# Design review of a nanobody against a TetR family regulator

The target was a TetR family transcriptional regulator from Actinomycetes: MAKDRSGAGDPVRTLELLWRATGQAATQPGRRGPRQGLSVDAVVGAATALADDEGLDALTMRALAQRLGVTPMTVYTYVPGKAELLDLMLDDAYLRMERRPAGPAEPWQVRVARVAEDNRDLMVRHPWIADLAVTRPPLGPGVIGKYDHELAAFEGIGLTDTEMDAALTHLLGFVHANALAAADDADHNSRQSQEDWWAVSAPLLERNLDPGRYPLADRVGTAVAGYHPQTIWSFGLQCILDGLAHRLATRTAPRTPTDNA

The starting nanobody, numbered sequentially rather than by an antibody scheme: DVQLVESGGGLVQAGGSLRLSCAASGFSFSTFFDYWGRQAPGKGREWVSFILKSIDYKAYASSVKGRFTISRDNAKNTLYLQMNNLKPEDTALYYCAKEGRRSSSSGNTSWGQGTQVTVSS

The two are predicted to dock like this:
């Protein structure tokens, strides 16, 4: 079965739906009257709830229609298909993220860490986000607003524009990989802890390993048996913060008034 | 209602040391980070040091790096700042702050009233 991916739908129709609050819906008075008919927002909200509760595999147009109390044909009058729906769901989730303004004189490390933590929390709230293969981001107000907001964490510290994009890209890639690994671990261990899995697996592995053939894997693997994702998170985020701090401390960069410490 | 009380300030000669404490009491929100700031006479506020709670990551302003050490004691809900090799330019009102983790509302920054540190030449 094909994996669910962002950006797989009709780009014209998807853009119209993503910008519906400023476009077609705004120019069609009366079609959205107070009669409590369905709306694209209601369809997207129900789809998000279904995906939160049961995962992306359970999200079908039929299951969505059933949750909304309508026919599948009725759902199709609002959204052309699952590909467009996934883009709308992702953009809506990003649009609803809290955008807290930075405090005065707030250190950039705090700003960057908040971006990482907010994205981790988003993927805890919506685990299906980690499962999407994002090859072409939806170009809606949620995605664009999120990008603009998160770039502010890297603004004014001496990075070039391309470095700001690269730094944010690496940070979000780190967050996504951590969320994906946690999701895989939970699914694999639905009735069994990581510790229990190793208790079964380690004797089988020992049976097949020649002593000393893989000395680093043996030593390191033994040291980290039963490892929790939070240790990987802490080490990785510390490395990102330290790496950026080192680059900034060892270079000549454009100075801004807010970059003093 | 969260109360932050700094202590340990005072008058010290250049080259000396002080240890500041910030005791937190009362019901509070979960914190995202804890920090020390300072304000010298006639100058704006500046951050001095912070801890990101979730990853125990510590950072220092360049002016104090290598001389100051931030730490906390979670059991006592107390934040510390060890200040060594003090210089006259370290003279300031030192205050602690805690910033809460936001869920859907504004996280409030709680501030202490500060403790004065004066470094004589």
């Amino acid at each position: 079965m094909a994996k669910d991916r962002s950006g797989a739908g009709d780009p014209v129709r998807t853009l119209e739906l993503l910008w519906r609050a400023t476009g077609q819906a705004a120019t069609q008075p009366g079609r959205r009257g107070p009669r409590q008919g369905l709306s694209v927002d209601a369809v997207v909200g129900a789809a998000t709830a279904l995906a939160d509760d049961e995962g992306l595999d359970a999200l079908t147009m039929r299951a969505l229609a059933q949750r909304l109390g309508v026919t599948p044909m009725t759902v199709y009058t609002y959204v052309p298909g699952k590909a467009e729906l996934l883009d709308l769901m992702l953009d809506d989730a990003y649009l609803r993220m809290e955008r807290r303004p930075a405090g005065p004189a707030e250190p950039w490390q705090v700003r960057v860490a908040r971006v990482a933590e907010d994205n981790r929390d988003l993927m805890v709230r919506h685990p299906w986000i980690a499962d999407l293969a994002v090859t072409r981001p939806p170009l809606g107000p949620g995605v664009i607003g999120k990008y603009d907001h998160e770039l502010a964490a890297f603004e004014g510290i001496g990075l070039t524009d391309t470095e700001m994009d690269a730094a944010l890209t690496h940070l979000l890639g780190f967050v996504h990989a951590n969320a994906l690994a946690a999701a895989d671990d939970a699914d694999h261990n639905s009735r069994q802890s990581q510790e229990d899995w190793w208790a079964v697996s380690a004797p089988l592995l020992e049976r097949n390993l020649d002593p000393g053939r893989y000395p680093l894997a043996d030593r390191v693997g033994t040291a980290v048996a039963g490892y929790h994702p939070q240790t990987i998170w802490s080490f990785g985020l510390q490395c990102i913060l330290d790496g950026l701090a080192h680059r900034l401390a060892t270079r000549t960069a454009p100075r801004t008034p807010t970059d003093n410490a | 209602d969260v109360q932050l009380v700094e202590s340990g300030g005072g008058l010290v000669q250049a080259g000396g040391s002080l240890r500041l404490s910030c005791a937190a009491s009362g019901f509070s929100f979960s914190t995202f980070f804890d920090y020390w700031g300072r304000q010298a006479p006639g100058k704006g506020r500046e951050w001095v040091s912070f801890i990101l709670k979730s990853i125990d990551y510590k950072a220092y302003a360049s002016s104090v790096k290598g001389r100051f050490t931030i730490s906390r004691d979670n059991a006592k809900n107390t934040l510390y700042l060890q200040m060594n090799n003090l210089k006259p330019e370290d003279t300031a009102l030192y205050y602690c702050a805690k910033e809460g983790r936001r869920s859907s509302s504004s996280g409030n920054t709680s501030w202490g009233q500060g403790t004065q540190v004066t470094v004589s030449s």

All structures and binding effects described here were predicted by computation, and none was measured.

## CDR3 and the CDR2 contacts around target Gln238

The first candidate, S28T+R101Y+S106G+G107S, left predicted binding about the same. Binder Arg101 in CDR3 had formed a salt bridge with target Asp121, whereas tyrosine only grazed target Arg100. The other new residues made no lasting contact, so the bridge appeared dispensable. The starting sequence remained the working design.

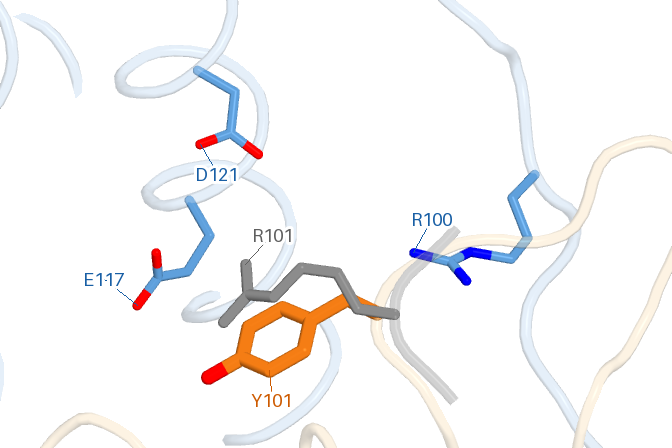
R101Y near target Arg100, Glu117 and Asp121, with the old side chain gray, the new one orange and target residues blue. Each close-up shows one of several predicted models, with close polar atoms joined by dashes; some don't hold up in repeat predictions, and the text doesn't count them.

Y57N was computed to be strongly unfavorable. In CDR2, Tyr57 had rested against target Gln238, Leu241 and Asp242 and hydrogen-bonded to that aspartate. The variant could not be placed reliably on the target, probably because a short, polar asparagine cannot cover the same surface as an aromatic ring.

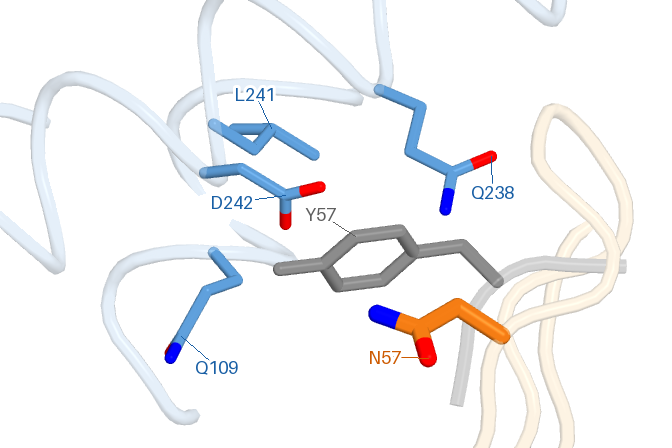
Y57N beside target Gln109, Gln238, Leu241 and Asp242.

I55A made little difference to predicted binding and was not kept. Shortening this CDR2 side chain gave up packing on target Ser234 but preserved contact with Leu237 and a backbone hydrogen bond to Gln238. Binder Ser54 and Asp56 gained backbone hydrogen bonds to target Ser234 and Gln238, respectively, which may have compensated.

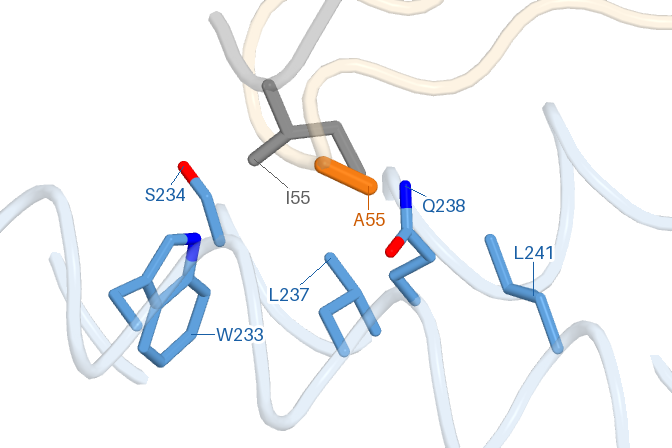
I55A with target Trp233, Ser234, Leu237, Gln238 and Leu241.

S105K+N108T was computed to be neutral and was set aside. Neither CDR3 position had engaged the target steadily. The new lysine merely brushed target Glu98, forming no salt bridge despite their opposite charges.

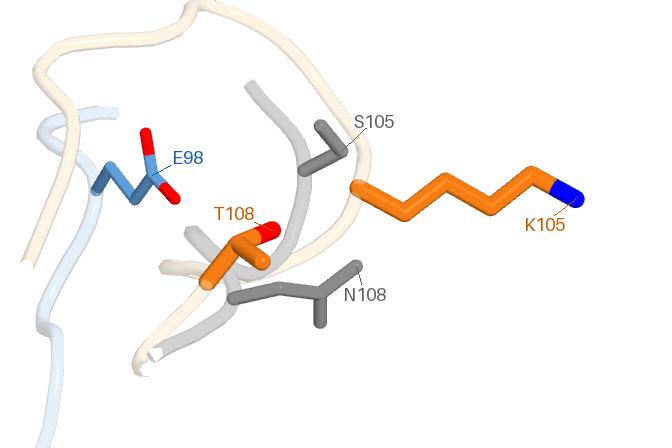
S105K+N108T near target Glu98.

With L52F+S54L+I55S+R102Y, predicted binding was far weaker, and no dependable bound structure emerged. Binder Leu52 had packed against target Val110 and Ala113, Ser54 had hydrogen-bonded to target Glu117, and Ile55 had met target Ser234 and Leu237. In CDR3, Arg102 had lain against target Arg100. Altering size and polarity across CDR2 plausibly spoiled its fit, but no single swap could be blamed.

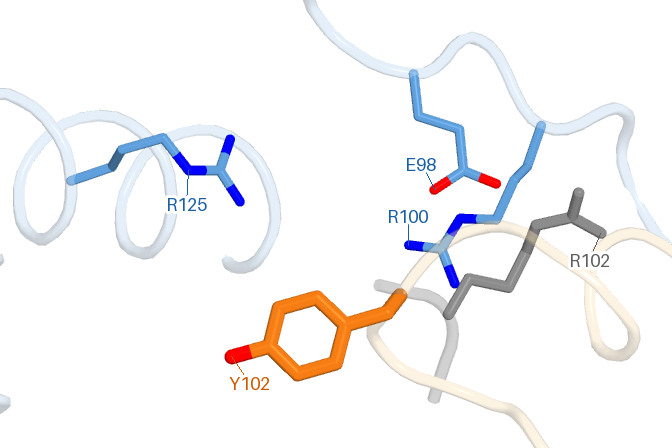
R102Y near target Glu98, Arg100 and Arg125.

F33I+R102W produced no clear change in predicted binding. In CDR1, isoleucine kept the phenylalanine's contact with target Val110. Tryptophan removed a positive charge from beside target Arg100 and spread across Glu98, Arg99, Arg100 and Asp118. Wider coverage of this charged patch brought no evident benefit, and neither swap was retained.

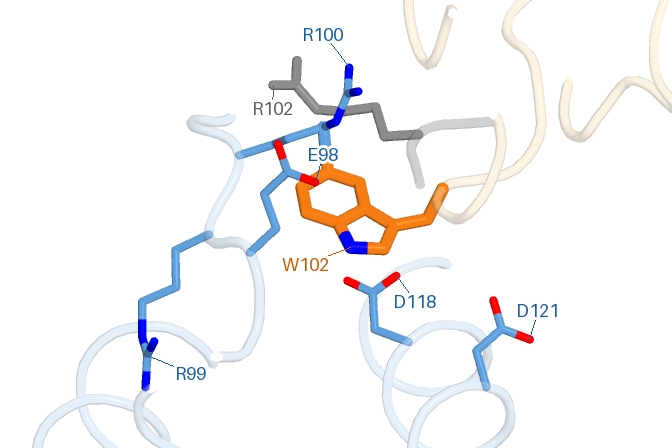
R102W with target Glu98, Arg99, Arg100, Asp118 and Asp121.

The pair I55L+Y57L was computed to be highly unfavorable. The original residues had covered the target helix from Ser234 to Asp242, and the variant had no trustworthy placement. Since binder position 55 had tolerated alanine, loss of the Tyr57 ring was the likelier cause, although leucine at 55 was never tested alone.

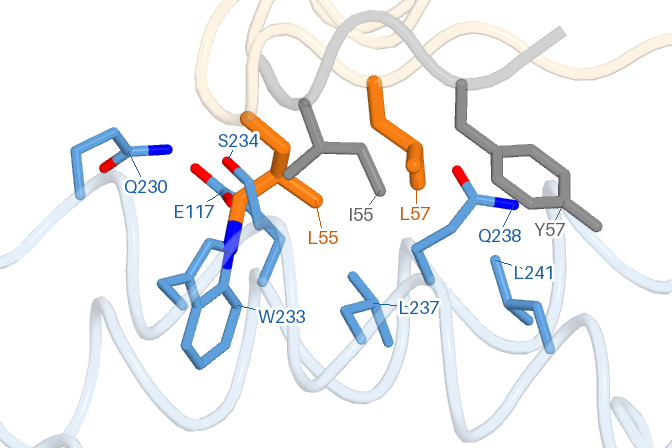
I55L+Y57L near target Trp233, Ser234, Leu237, Gln238 and Leu241.

## The patch around target Val110 and its borders

L52I gave stronger predicted binding and became the working design. Like leucine, isoleucine at this CDR2 position packed against target Val110 and Ala113. Binder Tyr57 gained contact with target Gln109, while target Arg100 lost both its salt bridge to binder Glu99 and its like-charge contact with binder Arg102. Branching nearer the backbone may have suited the small nonpolar patch, though the contacts did not settle the reason.

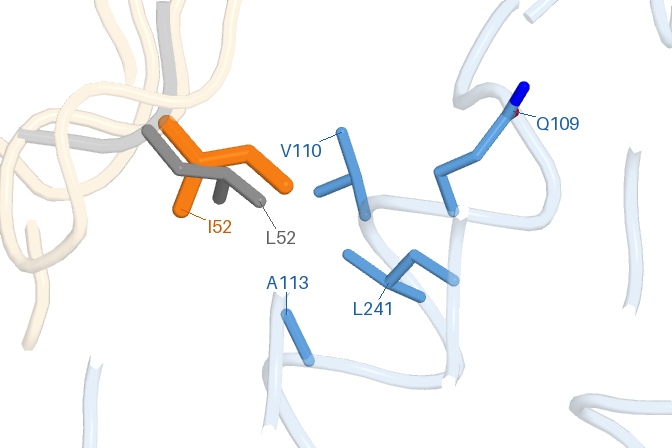
L52I beside target Gln109, Val110, Ala113 and Leu241.

For F32I+Y57L+S106F+G107M, predicted binding was much weaker, and the nanobody shifted on the target. In CDR1, Phe32 had spanned target Val110, Ala113, Arg114 and Glu117, but isoleucine reached only Glu117. Binder Leu57 likewise retained only target Gln238. Both new CDR3 residues engaged target Glu98, apparently too little to offset the lost aromatic packing.

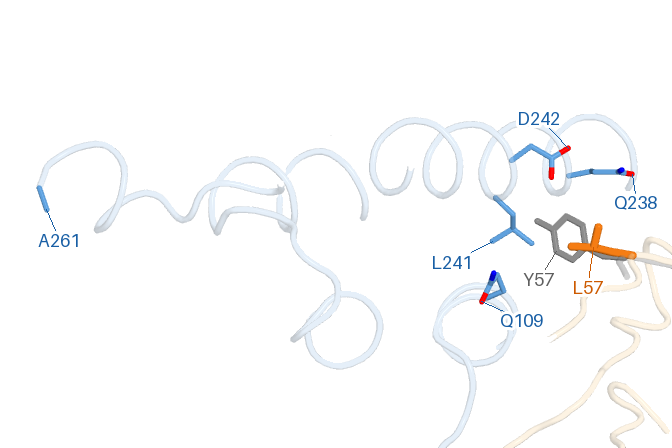
Y57L with target Gln109, Gln238, Leu241 and Asp242.

S30R+K53P+S106G+G107S was computed to be roughly neutral and was not adopted. Binder positions 30 and 53 stayed out of steady contact, while Ser107 hydrogen-bonded to target Arg100 and Gly106 skimmed it. Any gain may have been cancelled as binder Ile52 lost its packing on target Ala113, and Tyr57 its packing on target Asp242.

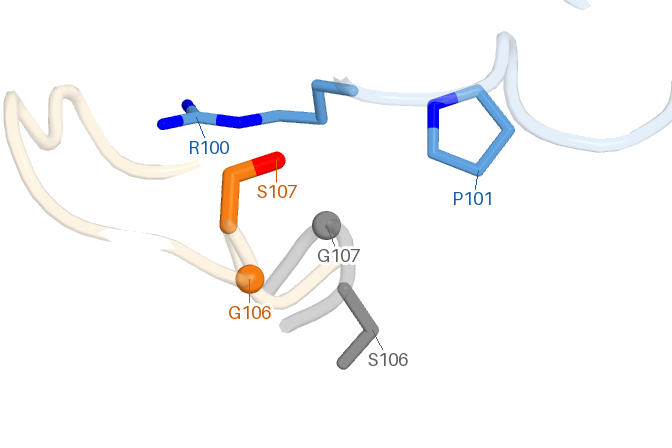
S106G+G107S near target Arg100 and Pro101.

## CDR1, CDR2 and the target helices

S30R+I55A was computed to be unfavorable. Arg30 in CDR1 found no stable partner, while Ala55 kept its contacts with target Leu237 and Gln238 but lost Ser234. The nanobody shifted, its Phe32 left target Val110, and its Tyr57 lost the hydrogen bond to target Asp242. Both swaps had appeared in neutral candidates, so the altered seating may have mattered more than either side chain.

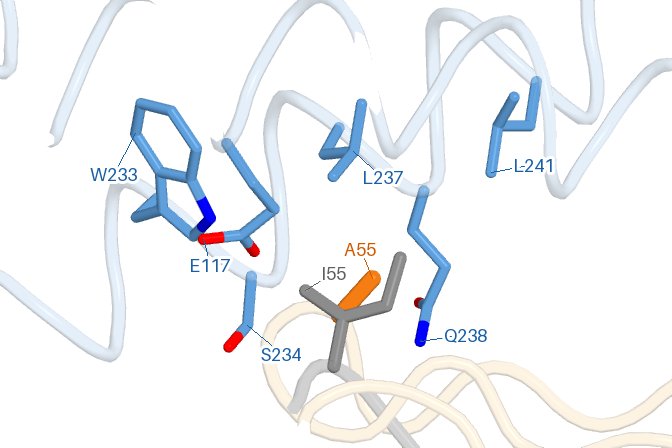
I55A near target Glu117, Ser234, Leu237 and Gln238.

S30R+F33V+I55A+S103P made predicted binding stronger, and all four swaps entered the working design. Binder Arg30 now formed a salt bridge with target Asp184, Val33 still touched target Val110, and Pro103 in CDR3 only grazed target Glu98. The residues flanking Ala55 gained backbone hydrogen bonds to target Ser234 and Gln238. Binder Tyr57 again lost its hydrogen bond, which suggested that bond was not essential. Only F33V and S103P distinguished this candidate from the previous one, so one or both tipped the balance, perhaps by adjusting loop shape.

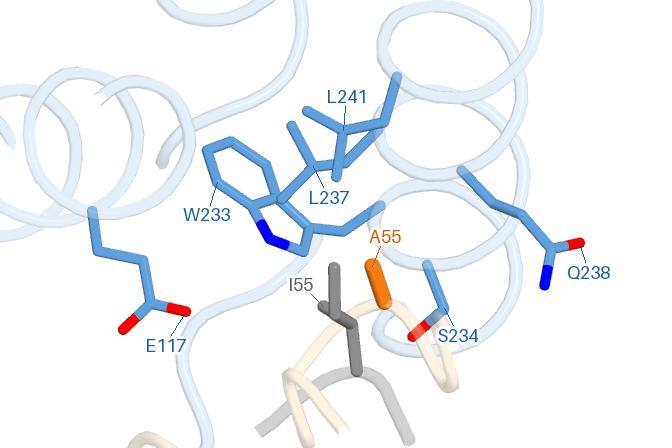
I55A with target Trp233, Ser234, Leu237, Gln238 and Leu241.

F50Y left predicted binding far weaker. Phe50 in CDR2 had nestled against target Pro107, Gln109 and Val110, and with tyrosine there was no credible bound arrangement. The only addition was a hydroxyl, which probably lacked either room or a hydrogen-bond partner in this largely nonpolar site.

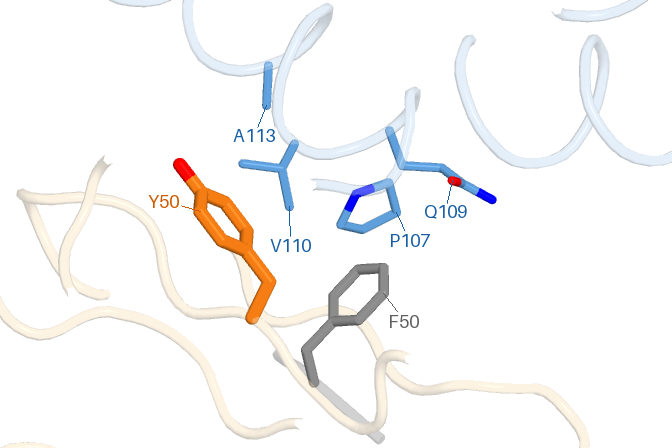
F50Y beside target Pro107, Gln109, Val110 and Ala113.

## The charged rim and the neighboring core

F29G+G107S was computed to be favorable and was carried into the working design. Binder Ser107 made a hydrogen bond to target Arg100 that glycine had not. Position 29 in CDR1 had no steady contact before or after, but neighboring Arg30 gained a salt bridge with target Glu117. Glycine may have freed the loop to reposition that arginine, though the two swaps were not tested separately.

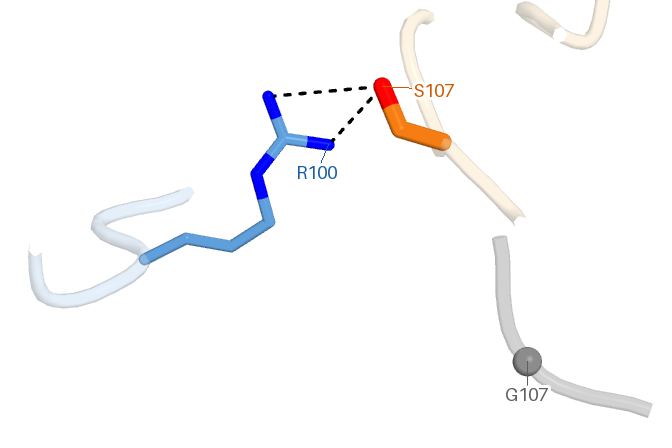
G107S near target Arg100, with the old binder overlaid on the new pose.

Under I52L+R101T+S106G+S107N, predicted binding was much weaker, and the complex could not be modelled with confidence. The swaps removed binder Arg101, which had formed salt bridges with target Asp118 and Asp121, and Ser107, the partner of target Arg100. They also replaced the lightly touching Ser106 and reversed the favorable swap beside target Val110. Earlier candidates had coped with Leu52 and without Arg101, so the damage may have been cumulative or specific to this background.

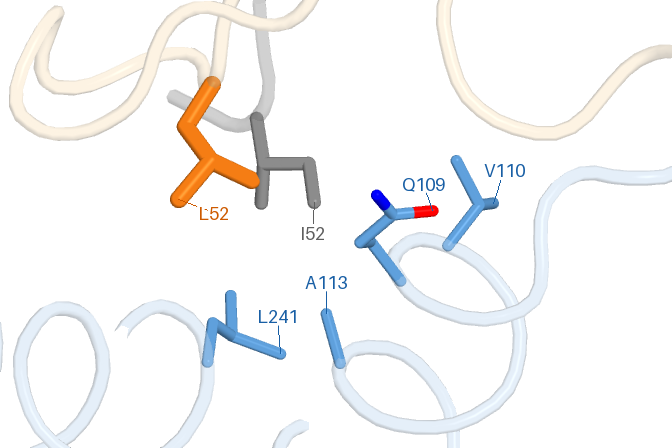
I52L near target Gln109, Val110, Ala113 and Leu241, with the variant overlaid on the earlier design's pose.

F32D+D56W+A59S+S105W was computed to be unfavorable and was dropped. Binder Asp32 kept none of the ring's packing and put a negative charge where the ring had met target Glu117, a likely source of the loss. In CDR2, Trp56 added packing on target Thr231, Ser234 and Phe235, but adjacent Ala55 lost its hold on target Gln238. Binder position 59 still only brushed target Gln109, and Trp105 traded a hydrogen bond to target Asp121 for packing on Glu98.

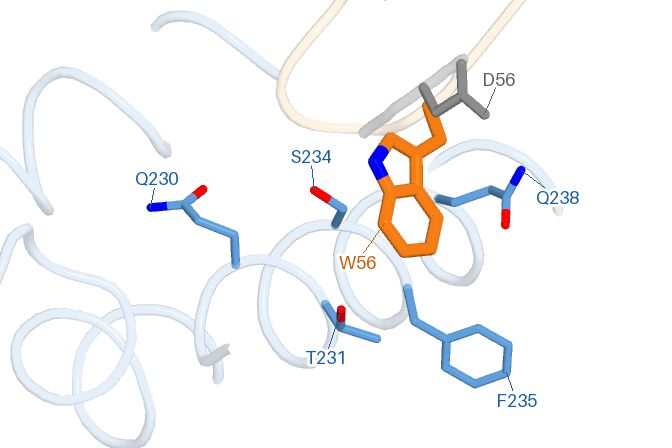
D56W with target Gln230, Thr231, Ser234, Phe235 and Gln238.

## The whole interface

The best design overall carried F29G+S30R+F33V+L52I+I55A+S103P+G107S. Its predicted binding was far stronger than that of the starting nanobody, and its interface was modelled with confidence.

Its sequence: DVQLVESGGGLVQAGGSLRLSCAASGFSGRTFVDYWGRQAPGKGREWVSFIIKSADYKAYASSVKGRFTISRDNAKNTLYLQMNNLKPEDTALYYCAKEGRRPSSSSNTSWGQGTQVTVSS

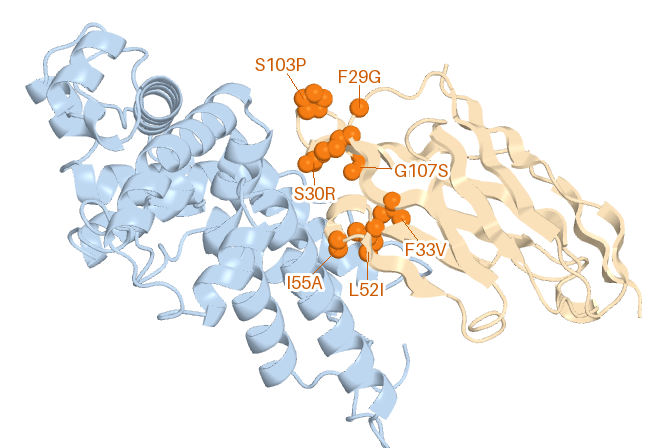
The final complex, with the target pale blue, the binder pale orange and side chains that differ from the start shown as orange spheres.

The predictions favored a closely fitted nonpolar core over target Pro107, Gln109, Val110 and Ala113, built from binder Phe32, framework Trp47, Phe50 and Ile52. Isoleucine outperformed leucine at 52, while position 33 accepted smaller hydrophobic residues. Against target Leu237 to Asp242, the predictions favored tyrosine at binder position 57, apparently for its ring, together with backbone hydrogen bonds from CDR2, for which alanine at 55 sufficed.

At the rim, the favored design paired binder Arg30 and Arg101 with the target's acidic Glu117, Asp118 and Asp121, and binder Ser107 with target Arg100. Support for these pairings was less direct because it came from combined swaps.

The predictions argued most clearly against adding a hydroxyl to binder Phe50 or replacing Tyr57. Both candidates that removed Phe32 also fared worse, and those that added bulky side chains at the rim never improved predicted binding.